Q: A phenylalanine in a helix of this Bacillales DNA polymerase, possibly a single domain of it, offers an aromatic surface to a nanobody. Both chains are numbered sequentially, without antibody numbering.

Target: MDRHFRAYDKEAARRACLKHLERQLEEKSPQWVMCLGNVAVQWFFLDPEAEVRALRGSWHTVREIGTRVSYHPLAVRRRPNLRSRFLEDWRALGEGFRGK

Starting nanobody: QVQLQESGGGLVMTGGSLRLSCAVSGRPSDNAIVAWFRQAPGKEREFVSGMKLNIGYTYSADSVKDRFTISRDKTKNTVYLQMNSLKPEDTAVYYCAADQRGSVKGRLRPEGYDYWGQGTQVTVSS

This is the structural model for those sequences.
């Protein structure tokens, strides 16, 4: 009777996602990163209080990589009012990449 | 617990360059943020540039982001502020500060920092 099991496996998913991301960064040496959702932001910035709302809309330099932040696609699907900002964030990423 | 000592200040002509150093000693956390603030006479202390050390996250005030670069030498536990294209309005006492928690939320405000150096004077003349 483990009612908390599915709802609270976020930490294991977080750890797996971070390890995968770190491996990809080492292998591909990307020109940019887009963090999607609070979980990714909190791990990438190593700050459990970091939020998409506070960090989207600007360029950041993290690990010497140009980094942008936006909402997770699943959050955008559930809350349509986030769609314009989500698209704006992707357009800004494309513009910054071309200008570099 | 953490001690900070600035050096490298001085007098320089407009358009010149200067590099400030912040030596970090004691027991800084792996997650710490080290930042530079400055205070001109009669003005409030203002944020200049900062770095979250363990991930190399850097950020700078808009007024200096194209001219100042923050960097770190891990082997010397030293954070640098390279200041190029200096202007008379850059004249101030420059302070190094540290936040052991590395909070991104409070990174731009003096109140987010618990440890401070004594400051080093930078004077930019015409």
């Amino acid at each position: 009777m483990d009612r908390h099991f599915r709802a609270y496996d976020k930490e294991a998913a977080r750890r797996a996602c971070l390890k995968h991301l770190e491996r990809q960064l080492e292998e591909k040496s990307p020109q940019w990163v887009m963090c999607l959702g609070n979980v990714a932001v909190q791990w990438f910035f190593l700050d459990p209080e970091a939020e998409v709302r506070a960090l989207r809309g600007s360029w950041h330099t993290v690990r010497e990589i140009g980094t942008r932040v936006s909402y997770h696609p699943l959050a955008v699907r559930r809350r349509p009012n986030l769609r314009s900002r989500f698209l704006e964030d992707w357009r800004a990423l494309g513009e910054g990449f071309r200008g570099k | 617990q953490v001690q900070l000592q600035e050096s490298g200040g001085g007098l320089v002509m407009t358009g010149g360059s200067l590099r400030l150093s912040c030596a970090v000693s004691g027991r800084p956390s792996d997650n710490a943020i080290v930042a530079w603030f400055r205070q001109a006479p009669g003005k409030e202390r203002e944020f200049v540039s900062g770095m979250k050390l363990n991930i190399g996250y850097t950020y700078s005030a808009d007024s200096v982001k194209d001219r100042f670069t923050i960097s770190r030498d891990k082997t010397k536990n030293t954070v640098y502020l390279q200041m190029n294209s200096l202007k008379p309005e850059d004249t101030a006492v420059y302070y190094c500060a540290a936040d052991q928690r590395g909070s991104v939320k409070g990174r731009l405000r003096p109140e987010g920092y618990d440890y401070w150096g004594q400051g080093t004077q930078v004077t930019v003349s015409s």

How do they meet?

A: That phenylalanine is the target's F45. The binder's I55, in CDR2, lies against target F45, L46, V62 and R63, while its Y57 meets F45, H60 and V62. In CDR3, V104 rests against target D47 and L55. Binder N31, in CDR1, and K52, in CDR2, hydrogen-bond to the backbone of target L46. All structures and outcomes here come from computational predictions of the interface, not from measurement.

Q: Each trial mutates the baseline, the best binder so far. What does K105H do in CDR3?

A: It is predicted to destabilize the complex. K105 only grazes target D47, yet the histidine variant has no reliable placement. Losing a positive charge near that aspartate may contribute.

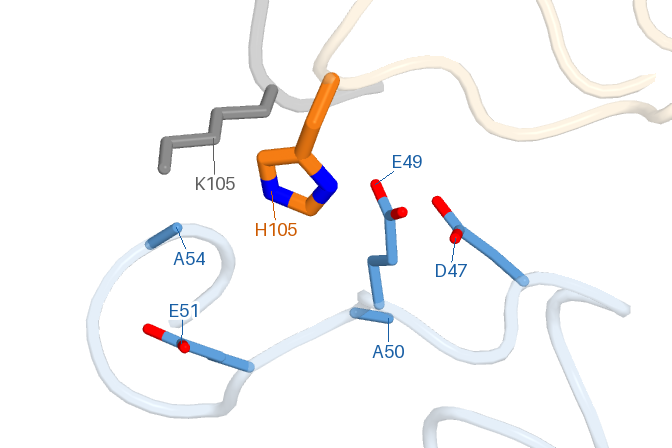
K105H near target D47 and E49, with the old side chain gray, the new one orange and target residues blue. The close-ups each come from a single predicted structure, whose polar contacts are dashed; some don't hold up in repeat predictions, and the text doesn't count them.

Q: What about N31K+Y57L+G102Q+S103N?

A: The set is predicted to destabilize the complex greatly, leaving its arrangement uncertain. It replaces N31, which bonds to target L46, and Y57, whose hydrogen bond to target H60 leucine cannot reproduce. G102 and S103 only skim target D47. No single mutation can be blamed.

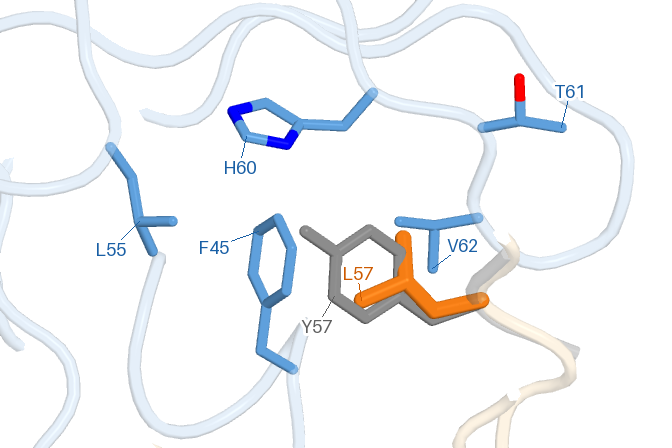
Y57L laid onto the earlier pose, beside target F45, H60 and V62.

Q: And T58S, in CDR2?

A: Predicted stability is essentially unchanged. Both residues hydrogen-bond to target T61 backbone to backbone, so threonine's methyl group appears dispensable.

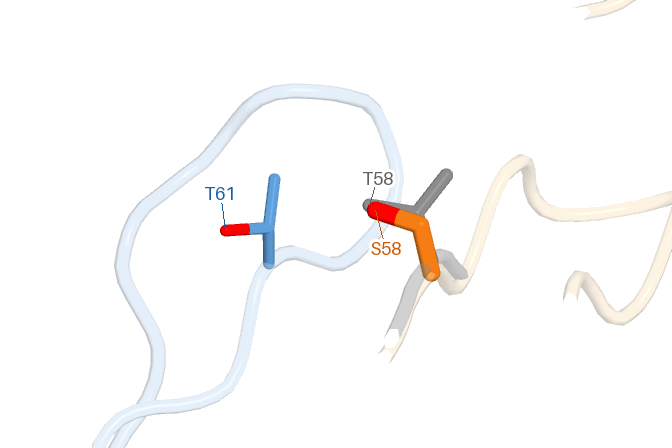
T58S beside target T61.

Q: How does N31I+I55K+G102Y+R107W fare?

A: Strong destabilization is predicted, with no dependable binding geometry. I55K puts a charge where isoleucine meets the target's hydrophobic F45, L46 and V62, and N31I removes a polar side chain. The other mutations add bulky rings near target D47 and L55. Any could contribute.

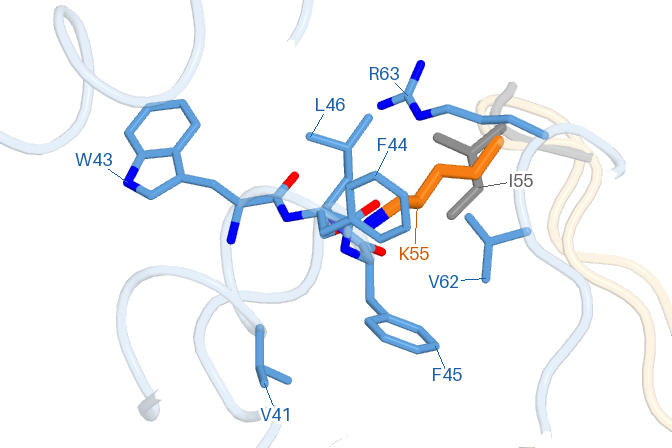
I55K laid onto the earlier pose, among target F45, L46, V62 and R63.

Q: What does I55F do alone?

A: It is predicted to destabilize the complex severely. Isoleucine nestles among target F45, L46, V62 and R63 and forms a backbone hydrogen bond with R63, whereas the phenylalanine variant cannot be placed with confidence. Both are hydrophobic, so shape probably matters here.

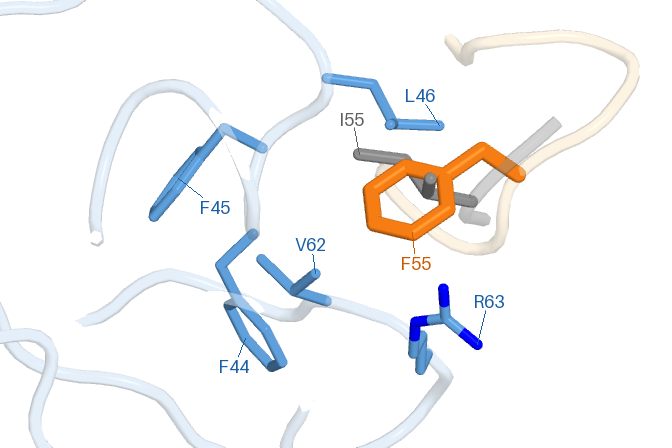
I55F among target F45, L46, V62 and R63.

Q: And R107I, in CDR3?

A: A large loss of stability is predicted, and no clear pose emerges. R107 merely brushes target L55, so its contacts do not explain the result.

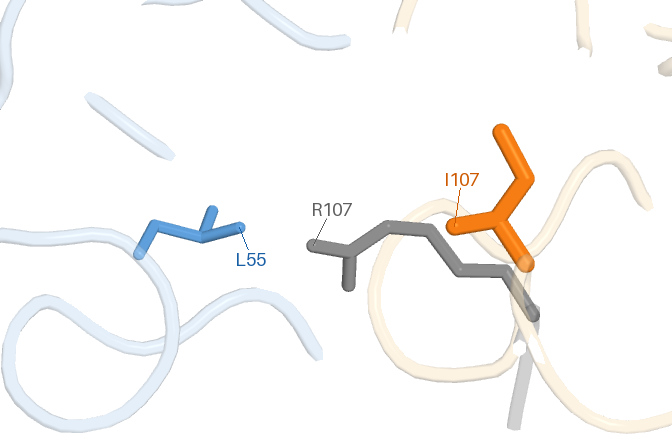
R107I near target L55.

Q: What follows from Y57L+S103N+V104R+K105N?

A: The complex is predicted to be far less stable, with its geometry unresolved. Y57's ring leaves target F45 and V62, a long charged chain replaces V104 against target L55, and two residues near target D47 change. Their effects cannot be separated.

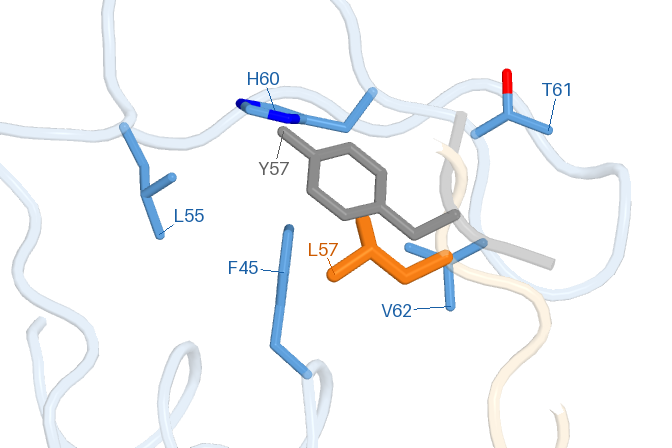
Y57L beside target F45, H60 and V62.

Q: K52R keeps the positive charge. What happens?

A: It is predicted to destabilize the complex sharply. Lysine lies along target L46 and hydrogen-bonds to its backbone, while the arginine variant has no trustworthy pose. The broader guanidinium group may not fit where lysine's compact tip does.

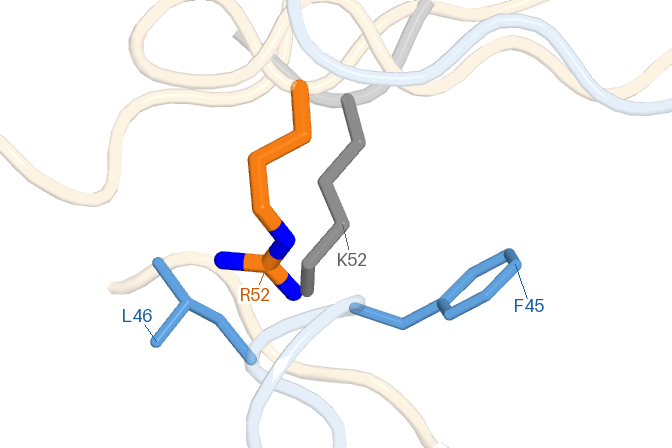
K52R beside target F45 and L46.

Q: What about Y57K?

A: The prediction is a much less stable complex, with uncertain placement. Tyrosine covers target F45 and V62 and hydrogen-bonds to H60. A flexible, charged lysine probably cannot replace that combination of flat surface and polar tip.

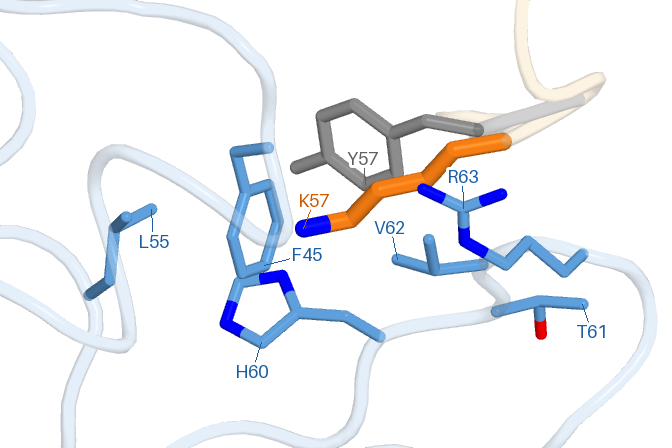
Y57K laid onto the earlier pose, near target F45, H60 and V62.

Q: And V104Y?

A: It too is predicted to destabilize the complex heavily. Valine sits against target L55 and D47, bonding to D47 through its own backbone. No convincing pose remains with tyrosine, whose ring may be too large.

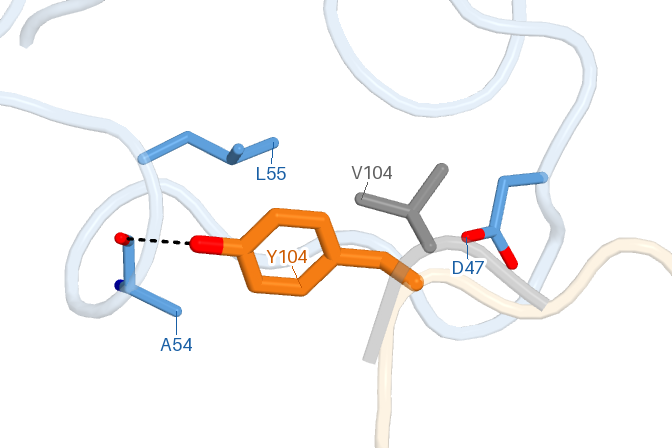
V104Y near target D47, A54 and L55.

Q: What does G56K do in CDR2?

A: It is predicted to stabilize the complex, and joins the baseline. Glycine lightly touches target T61, V62 and R63, and lysine extends that light contact to E64. Attraction to this glutamate is plausible, although no salt bridge is seen.

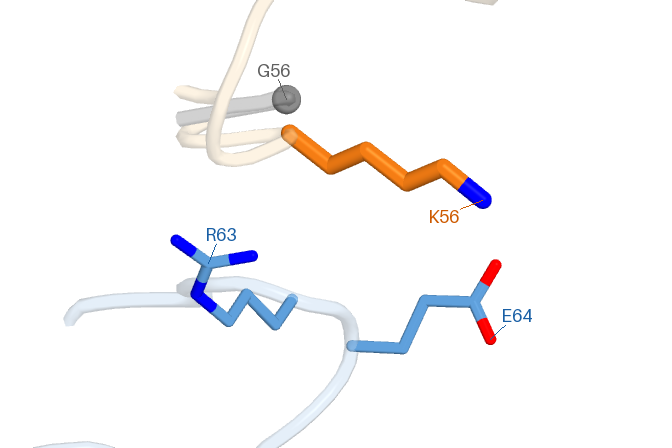
G56K near target R63 and E64.

Q: On that baseline, what about A32L+V104I+G106Y+L108N?

A: The set is predicted to stabilize the complex further, and all four mutations carry forward. Valine meets target F45, D47 and L55 in the G56K design. Isoleucine keeps F45, L55 and the hydrogen bond to D47, but no longer rests against D47. Binder K56 also gains a backbone hydrogen bond with target R63. Positions 32, 106 and 108 make no lasting target contact before or after, but could shape the binder's loops, so I104 cannot take sole credit.

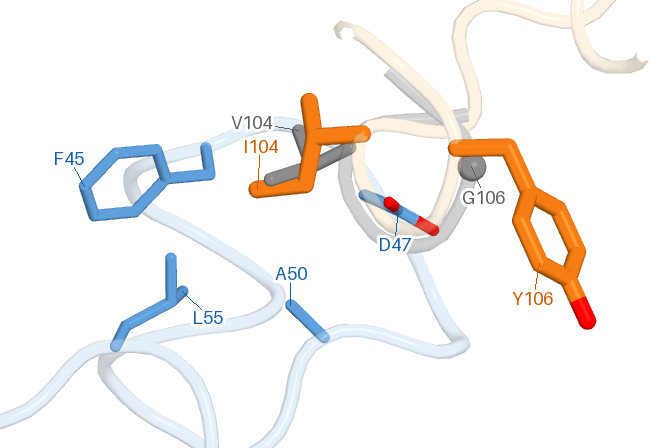
V104I and G106Y with target F45, D47 and L55.

Q: How does I55M+K56N+G102K+I104V compare?

A: It is predicted to destabilize the complex greatly, and yields no firm pose. I55 and I104, both against target F45, become a more flexible and a smaller residue. K56 shortens beside target R63, and a lysine appears near D47. Valine serves at 104 in earlier baselines, so it seems unlikely to explain everything.

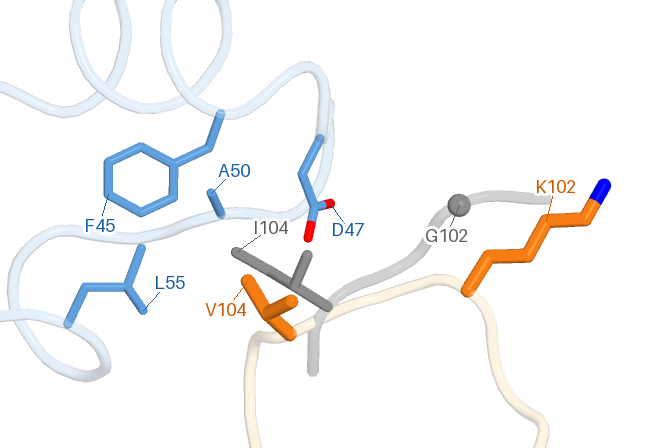
I104V and G102K with target F45, D47 and L55.

Q: And T58H?

A: The complex is predicted to become less stable. Histidine leans against target T61, but threonine's backbone hydrogen bond with it is gone. Since serine keeps that bond, a small side chain may let the two backbones align.

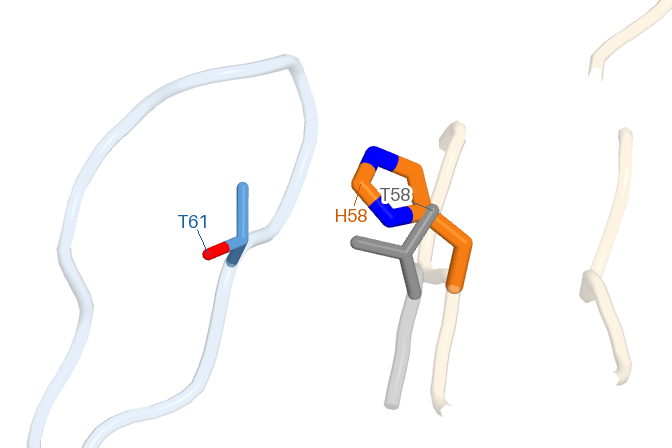
T58H beside target T61.

Q: What about K52E+Y57S+T58I+I104V?

A: Severe destabilization is predicted, without a credible pose. The binder reverses its charge beside target L46, loses its ring at H60 and V62, turns more hydrophobic at T61 and shrinks against F45 and L55. Each is a possible cause.

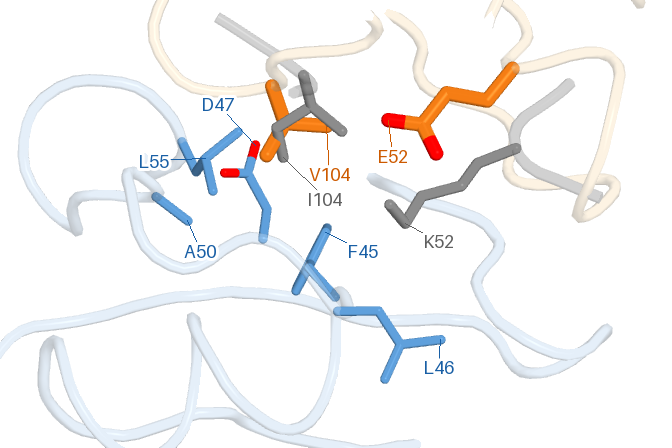
I104V and K52E with target F45, L46, D47 and L55.

Q: What does I104E do?

A: It is predicted to destabilize the complex strongly. Glutamate keeps the backbone hydrogen bond to target D47 and lies against that residue, but loses F45 and L55. Binder K52 gains a hydrogen bond to the backbone of target F45, and K56 reaches target E64. These apparently cannot offset lost hydrophobic contact and two neighboring negative charges.

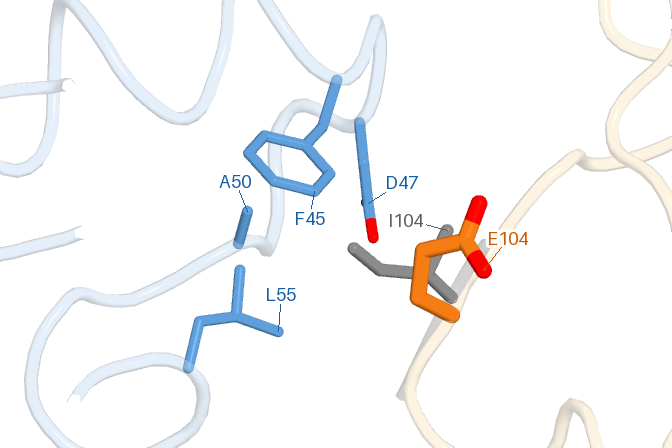
I104E with target F45, D47 and L55.

Q: And the opposite charge, I104R?

A: This is also predicted to destabilize the complex by a wide margin. Arginine retains the bond to target D47 and touches D47, A50 and L55, but leaves F45. Binder R107 gains a salt bridge with D47 and K56 meets target E64, yet the backbone bonds from K56 to target R63 and from T58 to target T61 vanish. A long side chain here may pull CDR2 out of alignment.

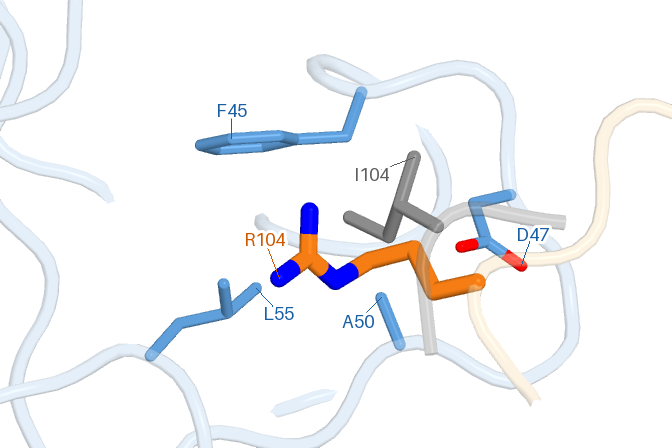
I104R with target F45, D47, A50 and L55.

Q: How does K52R+N54G+I55S+T58R fare?

A: A major drop in stability is predicted, with no well-defined pose. K52R is already unfavorable alone on the starting design. I55S also strips hydrophobic surface from beside target F45 and V62, T58R adds bulk at T61, and N54G removes a side chain that skims L46 and R63. Their shares are unknown.

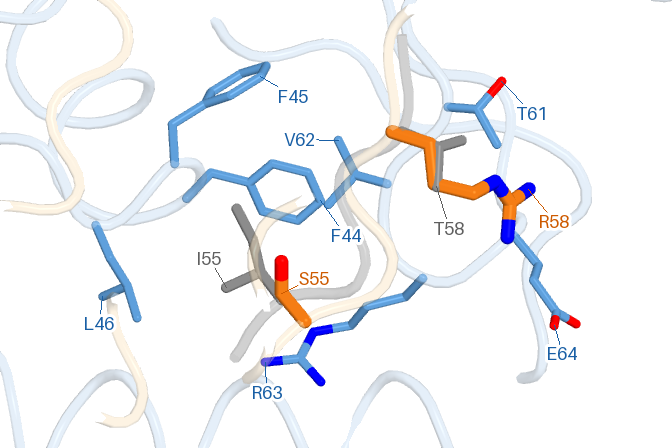
I55S and T58R laid onto the earlier pose, near target F45, L46, T61 and V62.

Q: And K56G+Y57D+K105R+R107Y?

A: The set is predicted to destabilize the complex greatly, leaving the binder's position in doubt. It undoes the favorable lysine beside target R63 and puts an acid where Y57 covers F45 and V62. K105 and R107 make only glancing contacts, with target D47 and with L55 and H60 respectively. No mutation is isolated.

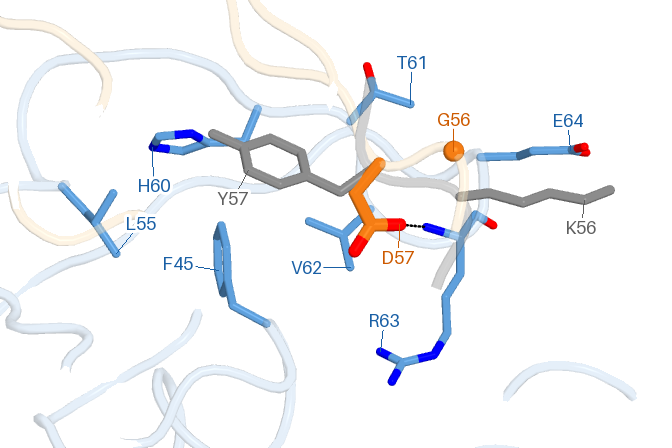
Y57D and K56G with target F45, H60, V62, R63 and E64.

Q: Which design comes out best overall?

A: The one carrying A32L+G56K+V104I+G106Y+L108N. Its complex is predicted to be far more stable than the starting one, though the modelled interface is only moderately certain.

Final nanobody: QVQLQESGGGLVMTGGSLRLSCAVSGRPSDNLIVAWFRQAPGKEREFVSGMKLNIKYTYSADSVKDRFTISRDKTKNTVYLQMNSLKPEDTAVYYCAADQRGSIKYRNRPEGYDYWGQGTQVTVSS

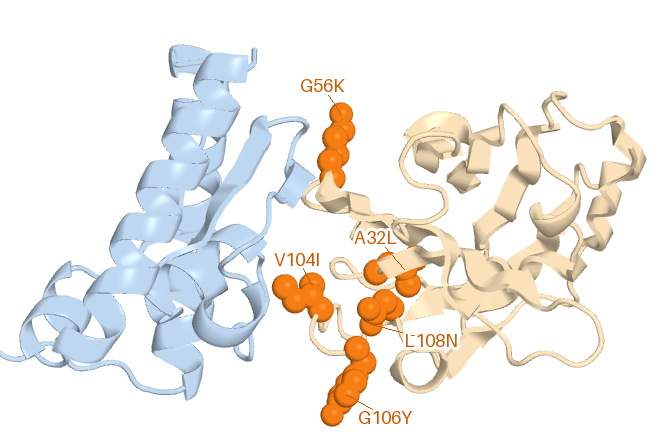
The final complex, with the target pale blue, the binder pale orange and side chains that differ from the start as orange spheres.

Q: What does this target want from a binder?

A: The predictions favor well-fitted hydrophobic contact around target F45, supported by backbone hydrogen bonds to T61 and R63. In the binder's CDR2, that means isoleucine at 55, tyrosine at 57 to reach target H60, and a small threonine or serine at 58. Lysine is favored at 52, against target L46, and at 56, beside target R63 and E64. In CDR3, position 104 suits a compact branched residue, isoleucine or valine, against target F45 and L55, with its backbone bonded to D47.

The predictions disfavor phenylalanine at binder position 55, tyrosine or either charge at 104, arginine at 52, lysine at 57 and histidine at 58. They also favor keeping the binder's K105 and R107, however slight their contacts look.